# Mutations in a minibinder against a YetF C-terminal domain

The binder covers a stretch of β-strands and neighbouring loops on a YetF C-terminal domain-containing protein from Bacillales. Nonpolar and aromatic side chains lie beside acidic ones on this surface, and the 94-residue minibinder meets it with helices 1 and 4.

Target sequence: MPIEVIMDGKLIQKNIQENQLTEQWIEEELKKKRQLSLKDIVYAVRSSNGNLYIDTYDDHIHSPIDQE

Starting binder sequence: HSYYLAKFGAYAGLRILKKIRNIVRKSKKKVKVVDKLINIVETGDTDLKKLDKLFNKLMNLAENDPKYRSPYMSMMIEVAHSASYLSLDLIKNQ

Every structure here, and every gain, loss or lack of change, is a computational estimate rather than a measurement. All mutations are in the binder, and each variant is compared with the reference, the best design up to that point.

## Ile16Asp, Glu78Asn and Leu86Glu

What is the verdict on Ile16Asp, Glu78Asn and Leu86Glu together? Strongly detrimental, by prediction, so the starting design remains the reference.

The variant cannot be placed reliably on the target. In the reference, Ile16 in helix 1 rests against target Tyr53. In helix 4, Glu78 touches target Pro2 and hydrogen-bonds to target Ser48, while Leu86 grazes target Met7. Putting carboxylates in place of two nonpolar side chains plausibly suits this partly greasy, partly acidic surface poorly, but the three effects cannot be separated.

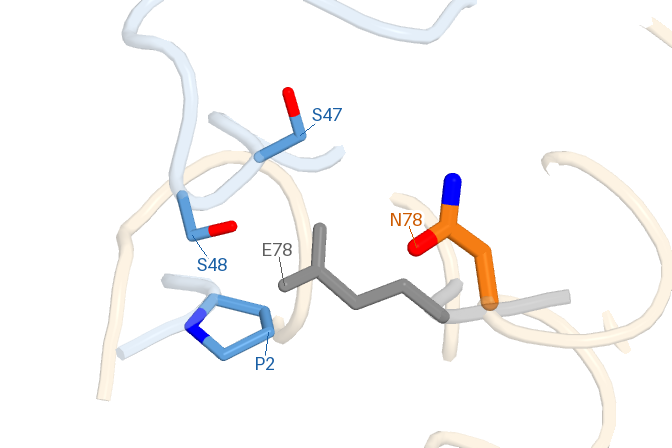
Glu78Asn, with the variant laid onto the earlier design's pose, near target Pro2, Ser47 and Ser48; the old side chain is gray, the new one orange and the target's residues blue. In every panel, a dashed line is a polar contact in that particular model; the description keeps to bonds found in a majority of the models.

## Gly13Ala, Lys53Arg and Ser82His

What would you expect Gly13Ala, Lys53Arg and Ser82His to do to binding, if anything? They are predicted to strengthen it, and this variant becomes the reference.

Binder positions 13 and 53 have no steady target contact before or after. In helix 4, His82 keeps serine's contact with target Pro2 and its hydrogen bond to target Glu4, and also leans against Glu4. Binder Met76 now reaches target Tyr53. The larger ring may fill space better, and alanine may steady helix 1, though no mutation can claim the gain alone.

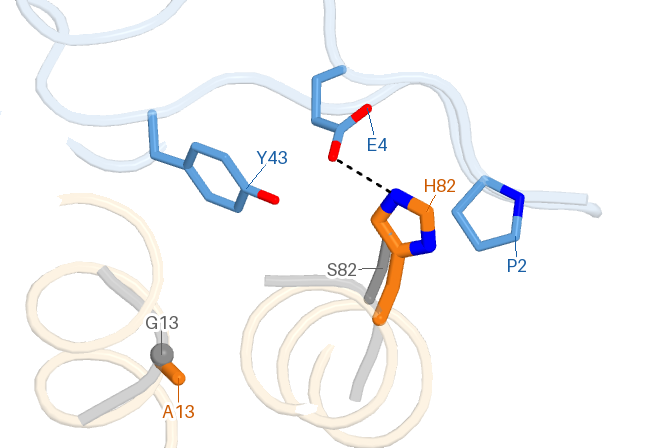
Ser82His and Gly13Ala, with target Pro2, Glu4 and Tyr43.

## Arg15Tyr, Tyr72Trp and Met75Gln

Would Arg15Tyr, Tyr72Trp and Met75Gln be a gain or a loss? A predicted loss, and the reference stands.

Arg15 in helix 1 lies against target Val42, forms salt bridges with target Asp55 and Asp58, and hydrogen-bonds to the backbone of target Thr56. Tyrosine trades all this for contacts with target His60. In helix 4, Trp72 loses touch with target Tyr53, as does the unchanged Met76. Gln75 keeps methionine's contacts with target Ser47 and Tyr53 and adds a hydrogen bond to Ser47. Losing arginine's charge beside the aspartates is a likely cost, though it is not tested alone.

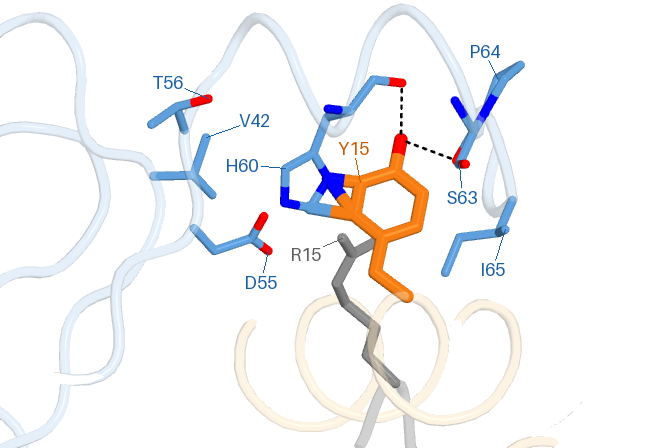
Arg15Tyr, with target residues including Val42, Asp55, Thr56 and His60.

## Phe8Ala

What is the verdict on Phe8Ala? Severely detrimental in the model, and it is not kept.

From helix 1, the Phe8 ring spans target Met7, Asp8 and Val42, whereas alanine reaches only Met7. Binder Met76 also slips off target Tyr53. Because this mutation comes alone, it is good evidence that the site needs a bulky nonpolar side chain.

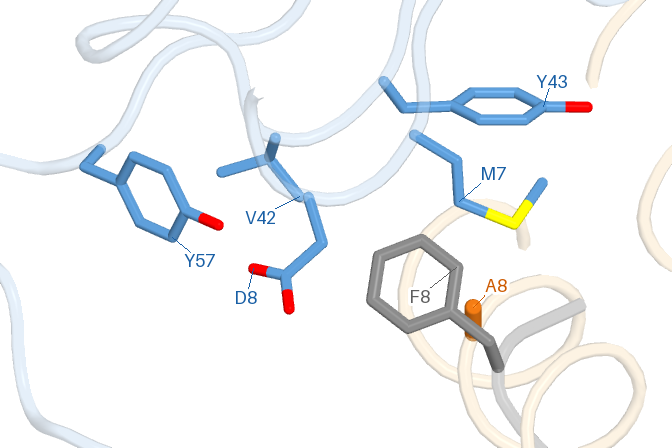
Phe8Ala, with target residues including Met7, Asp8 and Val42.

## Lys7Ala and Leu86Val

How would you expect Lys7Ala and Leu86Val to affect binding? They probably strengthen it, the prediction says, and both enter the reference.

Binder position 7 in helix 1 has no steady target contact in either form. Val86 gives up leucine's faint touch on target Glu4, and His82 loses its hydrogen bond to that same residue. The contacts do not explain the improvement.

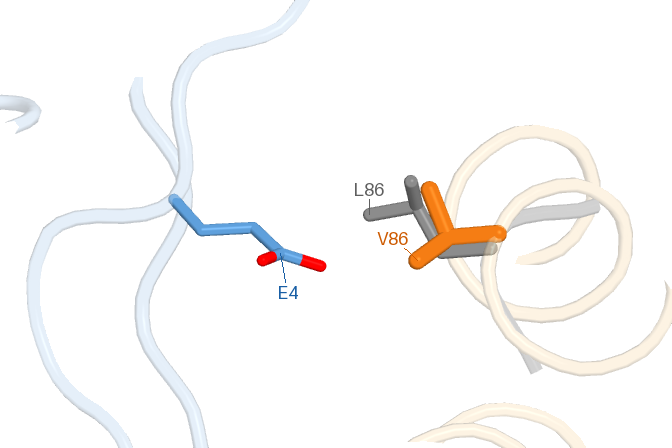
Leu86Val, with target Glu4.

## Gly9Arg

Is Gly9Arg a gain or a loss for binding? A computed gain, which makes this variant the reference.

Glycine offers the target nothing from this spot in helix 1. Arginine lies along target Glu4 and Met7 and forms a salt bridge with Glu4. Elsewhere, binder Arg15 gains a salt bridge to target Asp59, while binder Leu5 leaves target Met7. Arginine seems well matched here, with a hydrocarbon stem for the methionine and a positive tip for the glutamate.

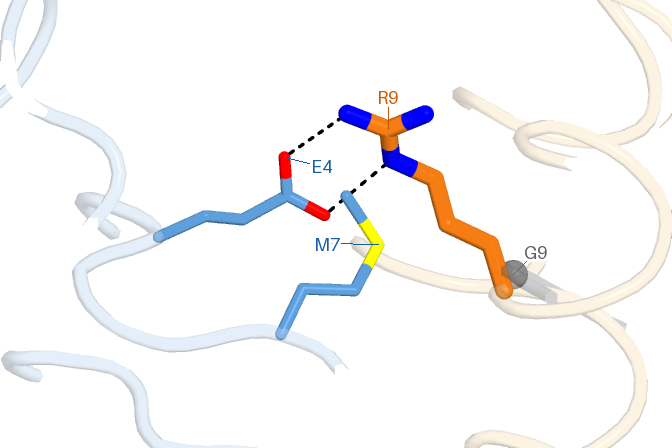
Gly9Arg, with target Glu4 and Met7.

## Asn93His

And the verdict on Asn93His? Neutral by prediction, so the reference is unchanged.

Neither side chain engages the target from the end of helix 4. The salt bridge from binder Arg15 to target Asp59 disappears, which suggests that this particular pairing is dispensable.

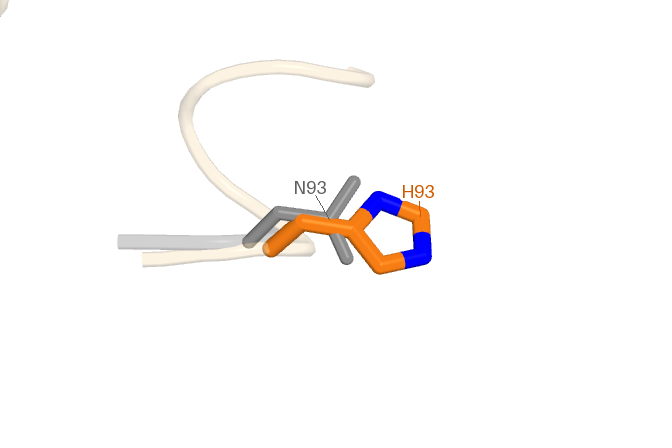
Asn93His, with no target residue close enough to be drawn.

## Ala62Val and Tyr72Glu

What should Ala62Val and Tyr72Glu do to binding strength? Probably nothing, as modelled, and neither is kept.

Position 62 in helix 3 makes no steady target contact as alanine or valine. Glu72 loses tyrosine's contact with target Tyr53, and Arg15 again lets go of target Asp59. The ring at binder position 72 therefore appears optional, perhaps because other binder residues also cover Tyr53.

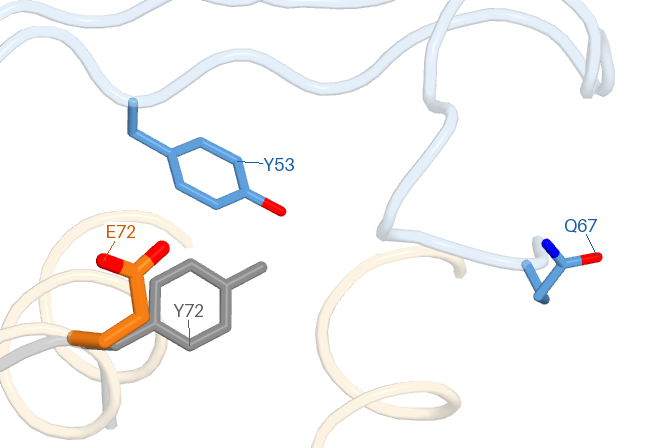
Tyr72Glu, with target Tyr53 and Gln67.

## Leu51Thr, Met73Val and Asn93His

Would Leu51Thr, Met73Val and Asn93His bring a gain or a loss? Neither is predicted, and the reference stays.

Position 51 in helix 3 and positions 73 and 93 in helix 4 have no lasting hold on the target before or after, which fits the flat result.

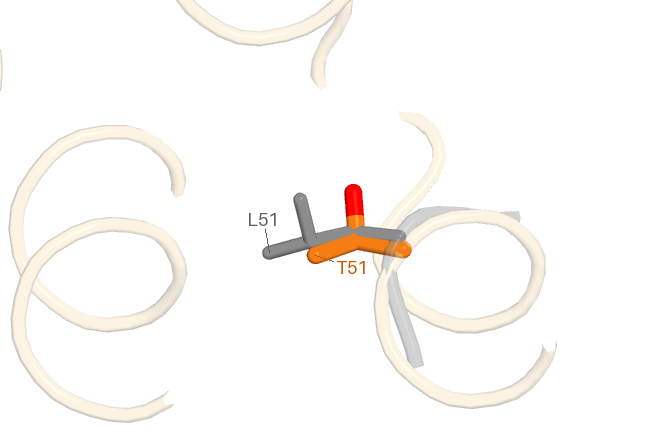
Leu51Thr, with no target residue near enough to show.

## Ser84Ala

What is the verdict on Ser84Ala? Computed to be neutral, and it is left out.

Alanine generally favors a helix more than serine does, but neither engages the target from this position in helix 4, and no benefit shows.

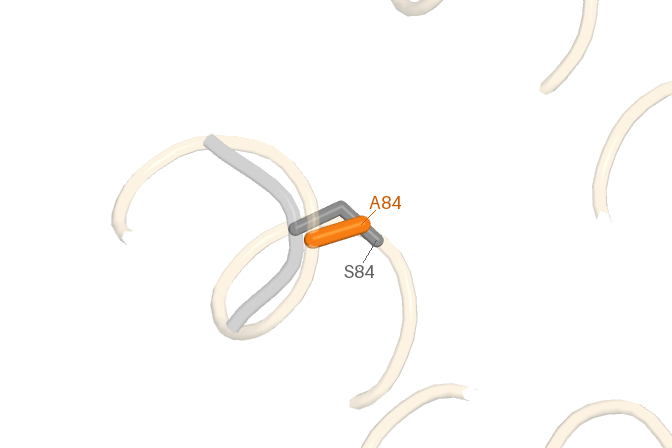
Ser84Ala, with no target residue within drawing range.

## Leu51Thr and Asp89Leu

What do you expect of Leu51Thr with Asp89Leu? Probably no change in modelled binding, so the reference holds.

Neither position contacts the target steadily in either form. Removing a negative charge from helix 4 brings no evident advantage, and the link from Arg15 to target Asp59 again vanishes without apparent cost.

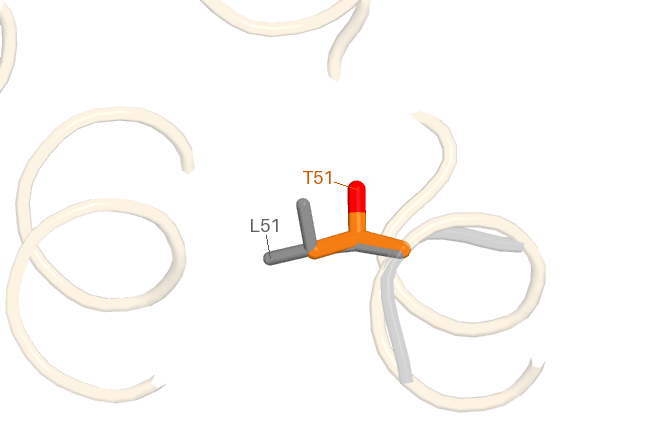
Leu51Thr, with no target residue close enough to appear.

## Glu63Leu

Gain or loss for Glu63Leu? Neither one, by prediction, and it is not carried forward.

This swaps an acidic side chain for a nonpolar one in helix 3, but neither engages the target, so the interface probably feels little difference.

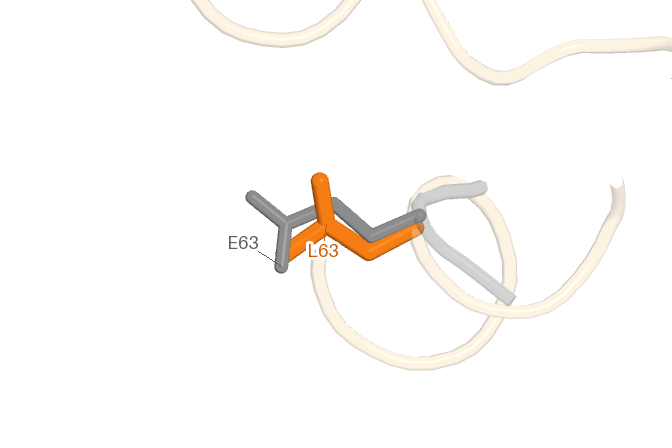
Glu63Leu, with no target residue near enough to draw.

## Tyr4Glu, Val86Leu and Asn93His

What is the verdict on Tyr4Glu, Val86Leu and Asn93His? Predicted to be beneficial, and all three join the reference.

In helix 1, Tyr4Glu removes a hydrogen bond to target Asp8. The restored Leu86 settles against target Glu4, while His93 stays clear of the target. Binder Leu5 regains target Met7, and His82 hydrogen-bonds to the backbone of target Pro2, although Arg9 and His82 no longer press against target Glu4.

Asn93His is neutral alone, which points toward the other two mutations. Yet leucine at 86 is replaced in one improved variant and restored in another, so its own share is uncertain.

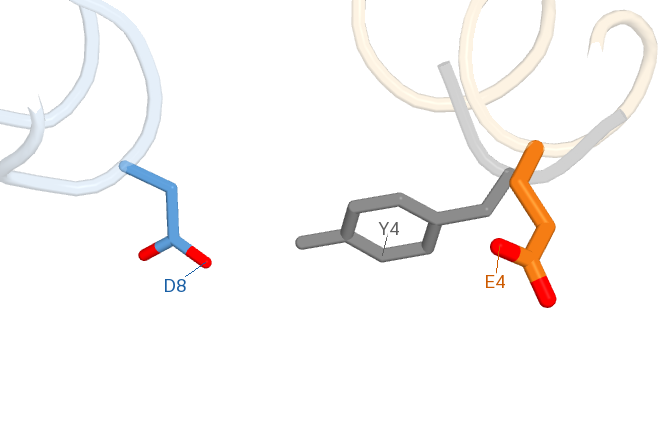
Tyr4Glu, with target Asp8.

## Tyr11Val, Ala12Phe and Lys19Arg

What would Tyr11Val, Ala12Phe and Lys19Arg do to binding? They are predicted to weaken it greatly, and the reference stands.

All three sit in helix 1. Val11 loses tyrosine's contact with target Val42. Phe12 reaches target Met7, Val42 and Tyr43, where alanine meets only Tyr43. Arg19 keeps lysine's salt bridge to target Asp55 and adds a hydrogen bond to target Tyr53. Meanwhile, binder Phe8 and Arg15 both lose target Val42. The new ring may crowd out its neighbours, though the loss of Tyr11 could matter as much.

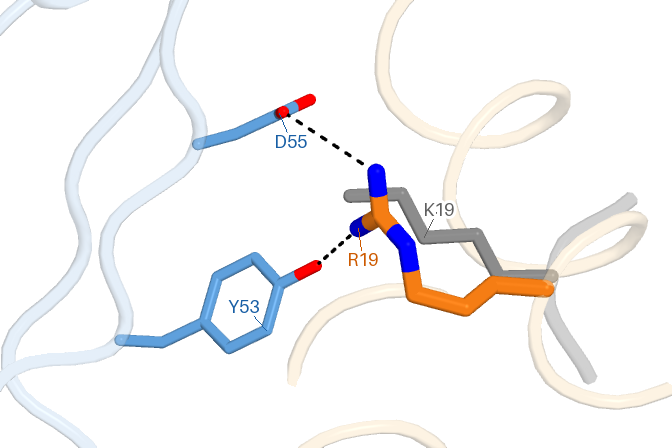
Lys19Arg, with target Tyr53 and Asp55.

## Glu78Asn and Leu86Val

Are Glu78Asn and Leu86Val a gain or a loss? A loss in the model, so neither is adopted.

Asn78 keeps the hydrogen bonds to the side chain and backbone of target Ser48, but loses glutamate's close fit against Ser48 and target Pro2. Val86 falls short of target Glu4, and His82 trades its hydrogen bond to the Pro2 backbone for contact with Glu4. Since Leu86Val also appears in an improved variant, the shorter side chain at 78 is the likelier cause, though that remains an inference.

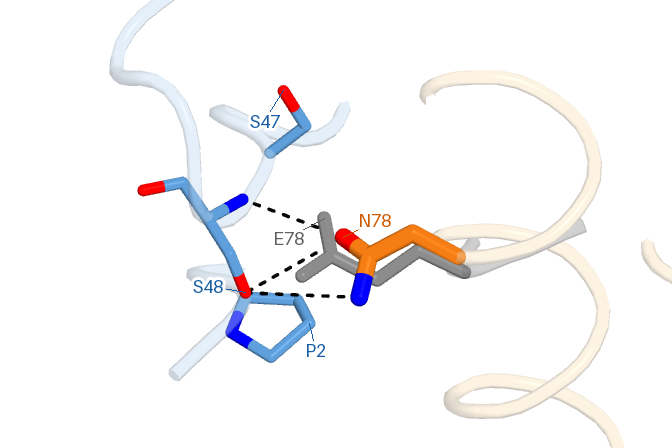
Glu78Asn, with target Pro2, Ser47 and Ser48.

## Leu17Ile, Lys30Ile and His93Asn

The verdict on Leu17Ile, Lys30Ile and His93Asn? Neutral, as computed, and the reference remains.

These positions, in helices 1, 2 and 4 respectively, make no steady target contact with old or new side chains. Position 93 again seems indifferent to histidine or asparagine.

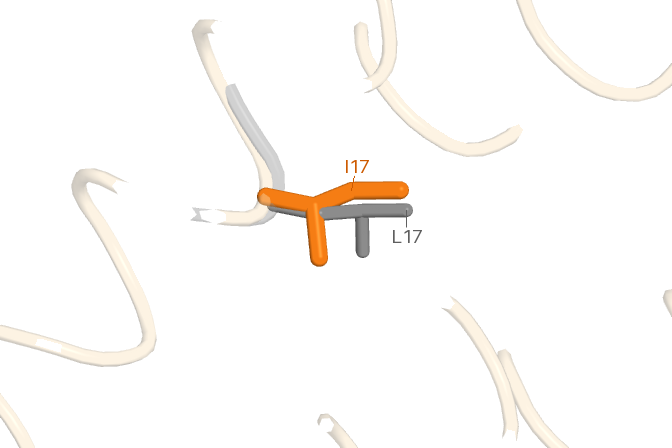
Leu17Ile, with no target residue close enough to show.

## Leu5Phe, Arg15Tyr and Met76Ala

How would you expect Leu5Phe, Arg15Tyr and Met76Ala to change binding? They are predicted to weaken it sharply, and none is kept.

No dependable bound arrangement emerges. In the reference, Leu5 touches target Met7, Met76 touches target Tyr53, and Arg15 ties together target Val42, Asp55 and Thr56. Both variants carrying Arg15Tyr fare badly, which suggests that the arginine matters, but added bulk at 5 and lost bulk at 76 may contribute.

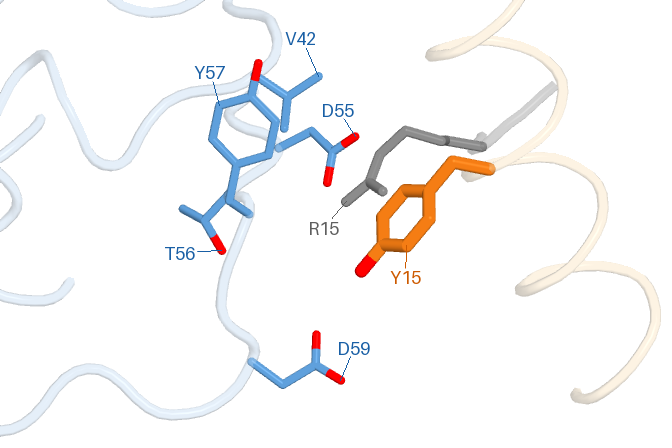
Arg15Tyr, with the variant laid onto the earlier design's pose, near target residues including Val42, Asp55 and Thr56.

## What this target wants from a binder

The best design overall is the reference established by Tyr4Glu, Val86Leu and Asn93His. It is predicted to bind far better than the start, with a confidently modelled interface. In all, it carries Tyr4Glu, Lys7Ala, Gly9Arg, Gly13Ala, Lys53Arg, Ser82His and Asn93His.

Final binder sequence: HSYELAAFRAYAALRILKKIRNIVRKSKKKVKVVDKLINIVETGDTDLKKLDRLFNKLMNLAENDPKYRSPYMSMMIEVAHHASYLSLDLIKHQ

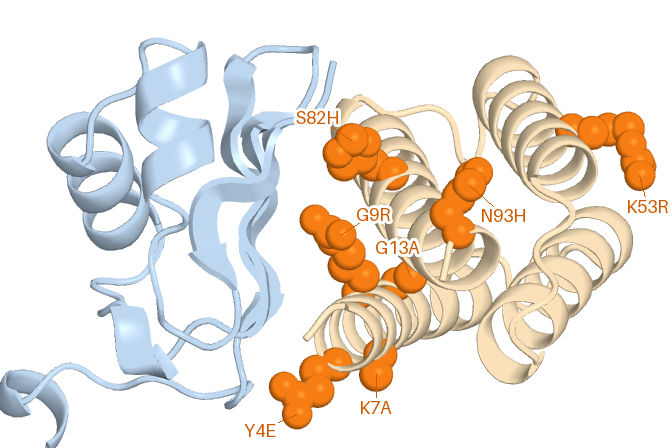
The whole final complex, with the target pale blue, the binder pale orange and the side chains that differ from the start as orange spheres.

On helix 1, the predictions favor a bulky nonpolar side chain at 8, over target Met7 and Val42, and arginine at 9, paired with target Glu4. These two have the clearest support, since each is tested alone. Grouped mutations suggest keeping Arg15 toward target Asp55, which Lys19 also serves, along with Tyr11 against target Val42, a small residue at 12 against target Tyr43, and a nonpolar one at 16 against target Tyr53.

On helix 4, the favored design has Glu78 reaching target Pro2 and Ser48, and His82 beside Pro2. Met75, Met76, Val79 and Ala83 form a nonpolar face over target Tyr43, Val45 and Tyr53, although 79 and 83 are never varied. Tyr72 appears optional, and the choice between leucine and valine at 86 is unsettled.

The predictions argue against shrinking Phe8 and, less directly, against removing the charge at 15, enlarging 12, shortening 78, or introducing acids at 16 and 86. Mutations confined to positions that never engage the target make little predicted difference.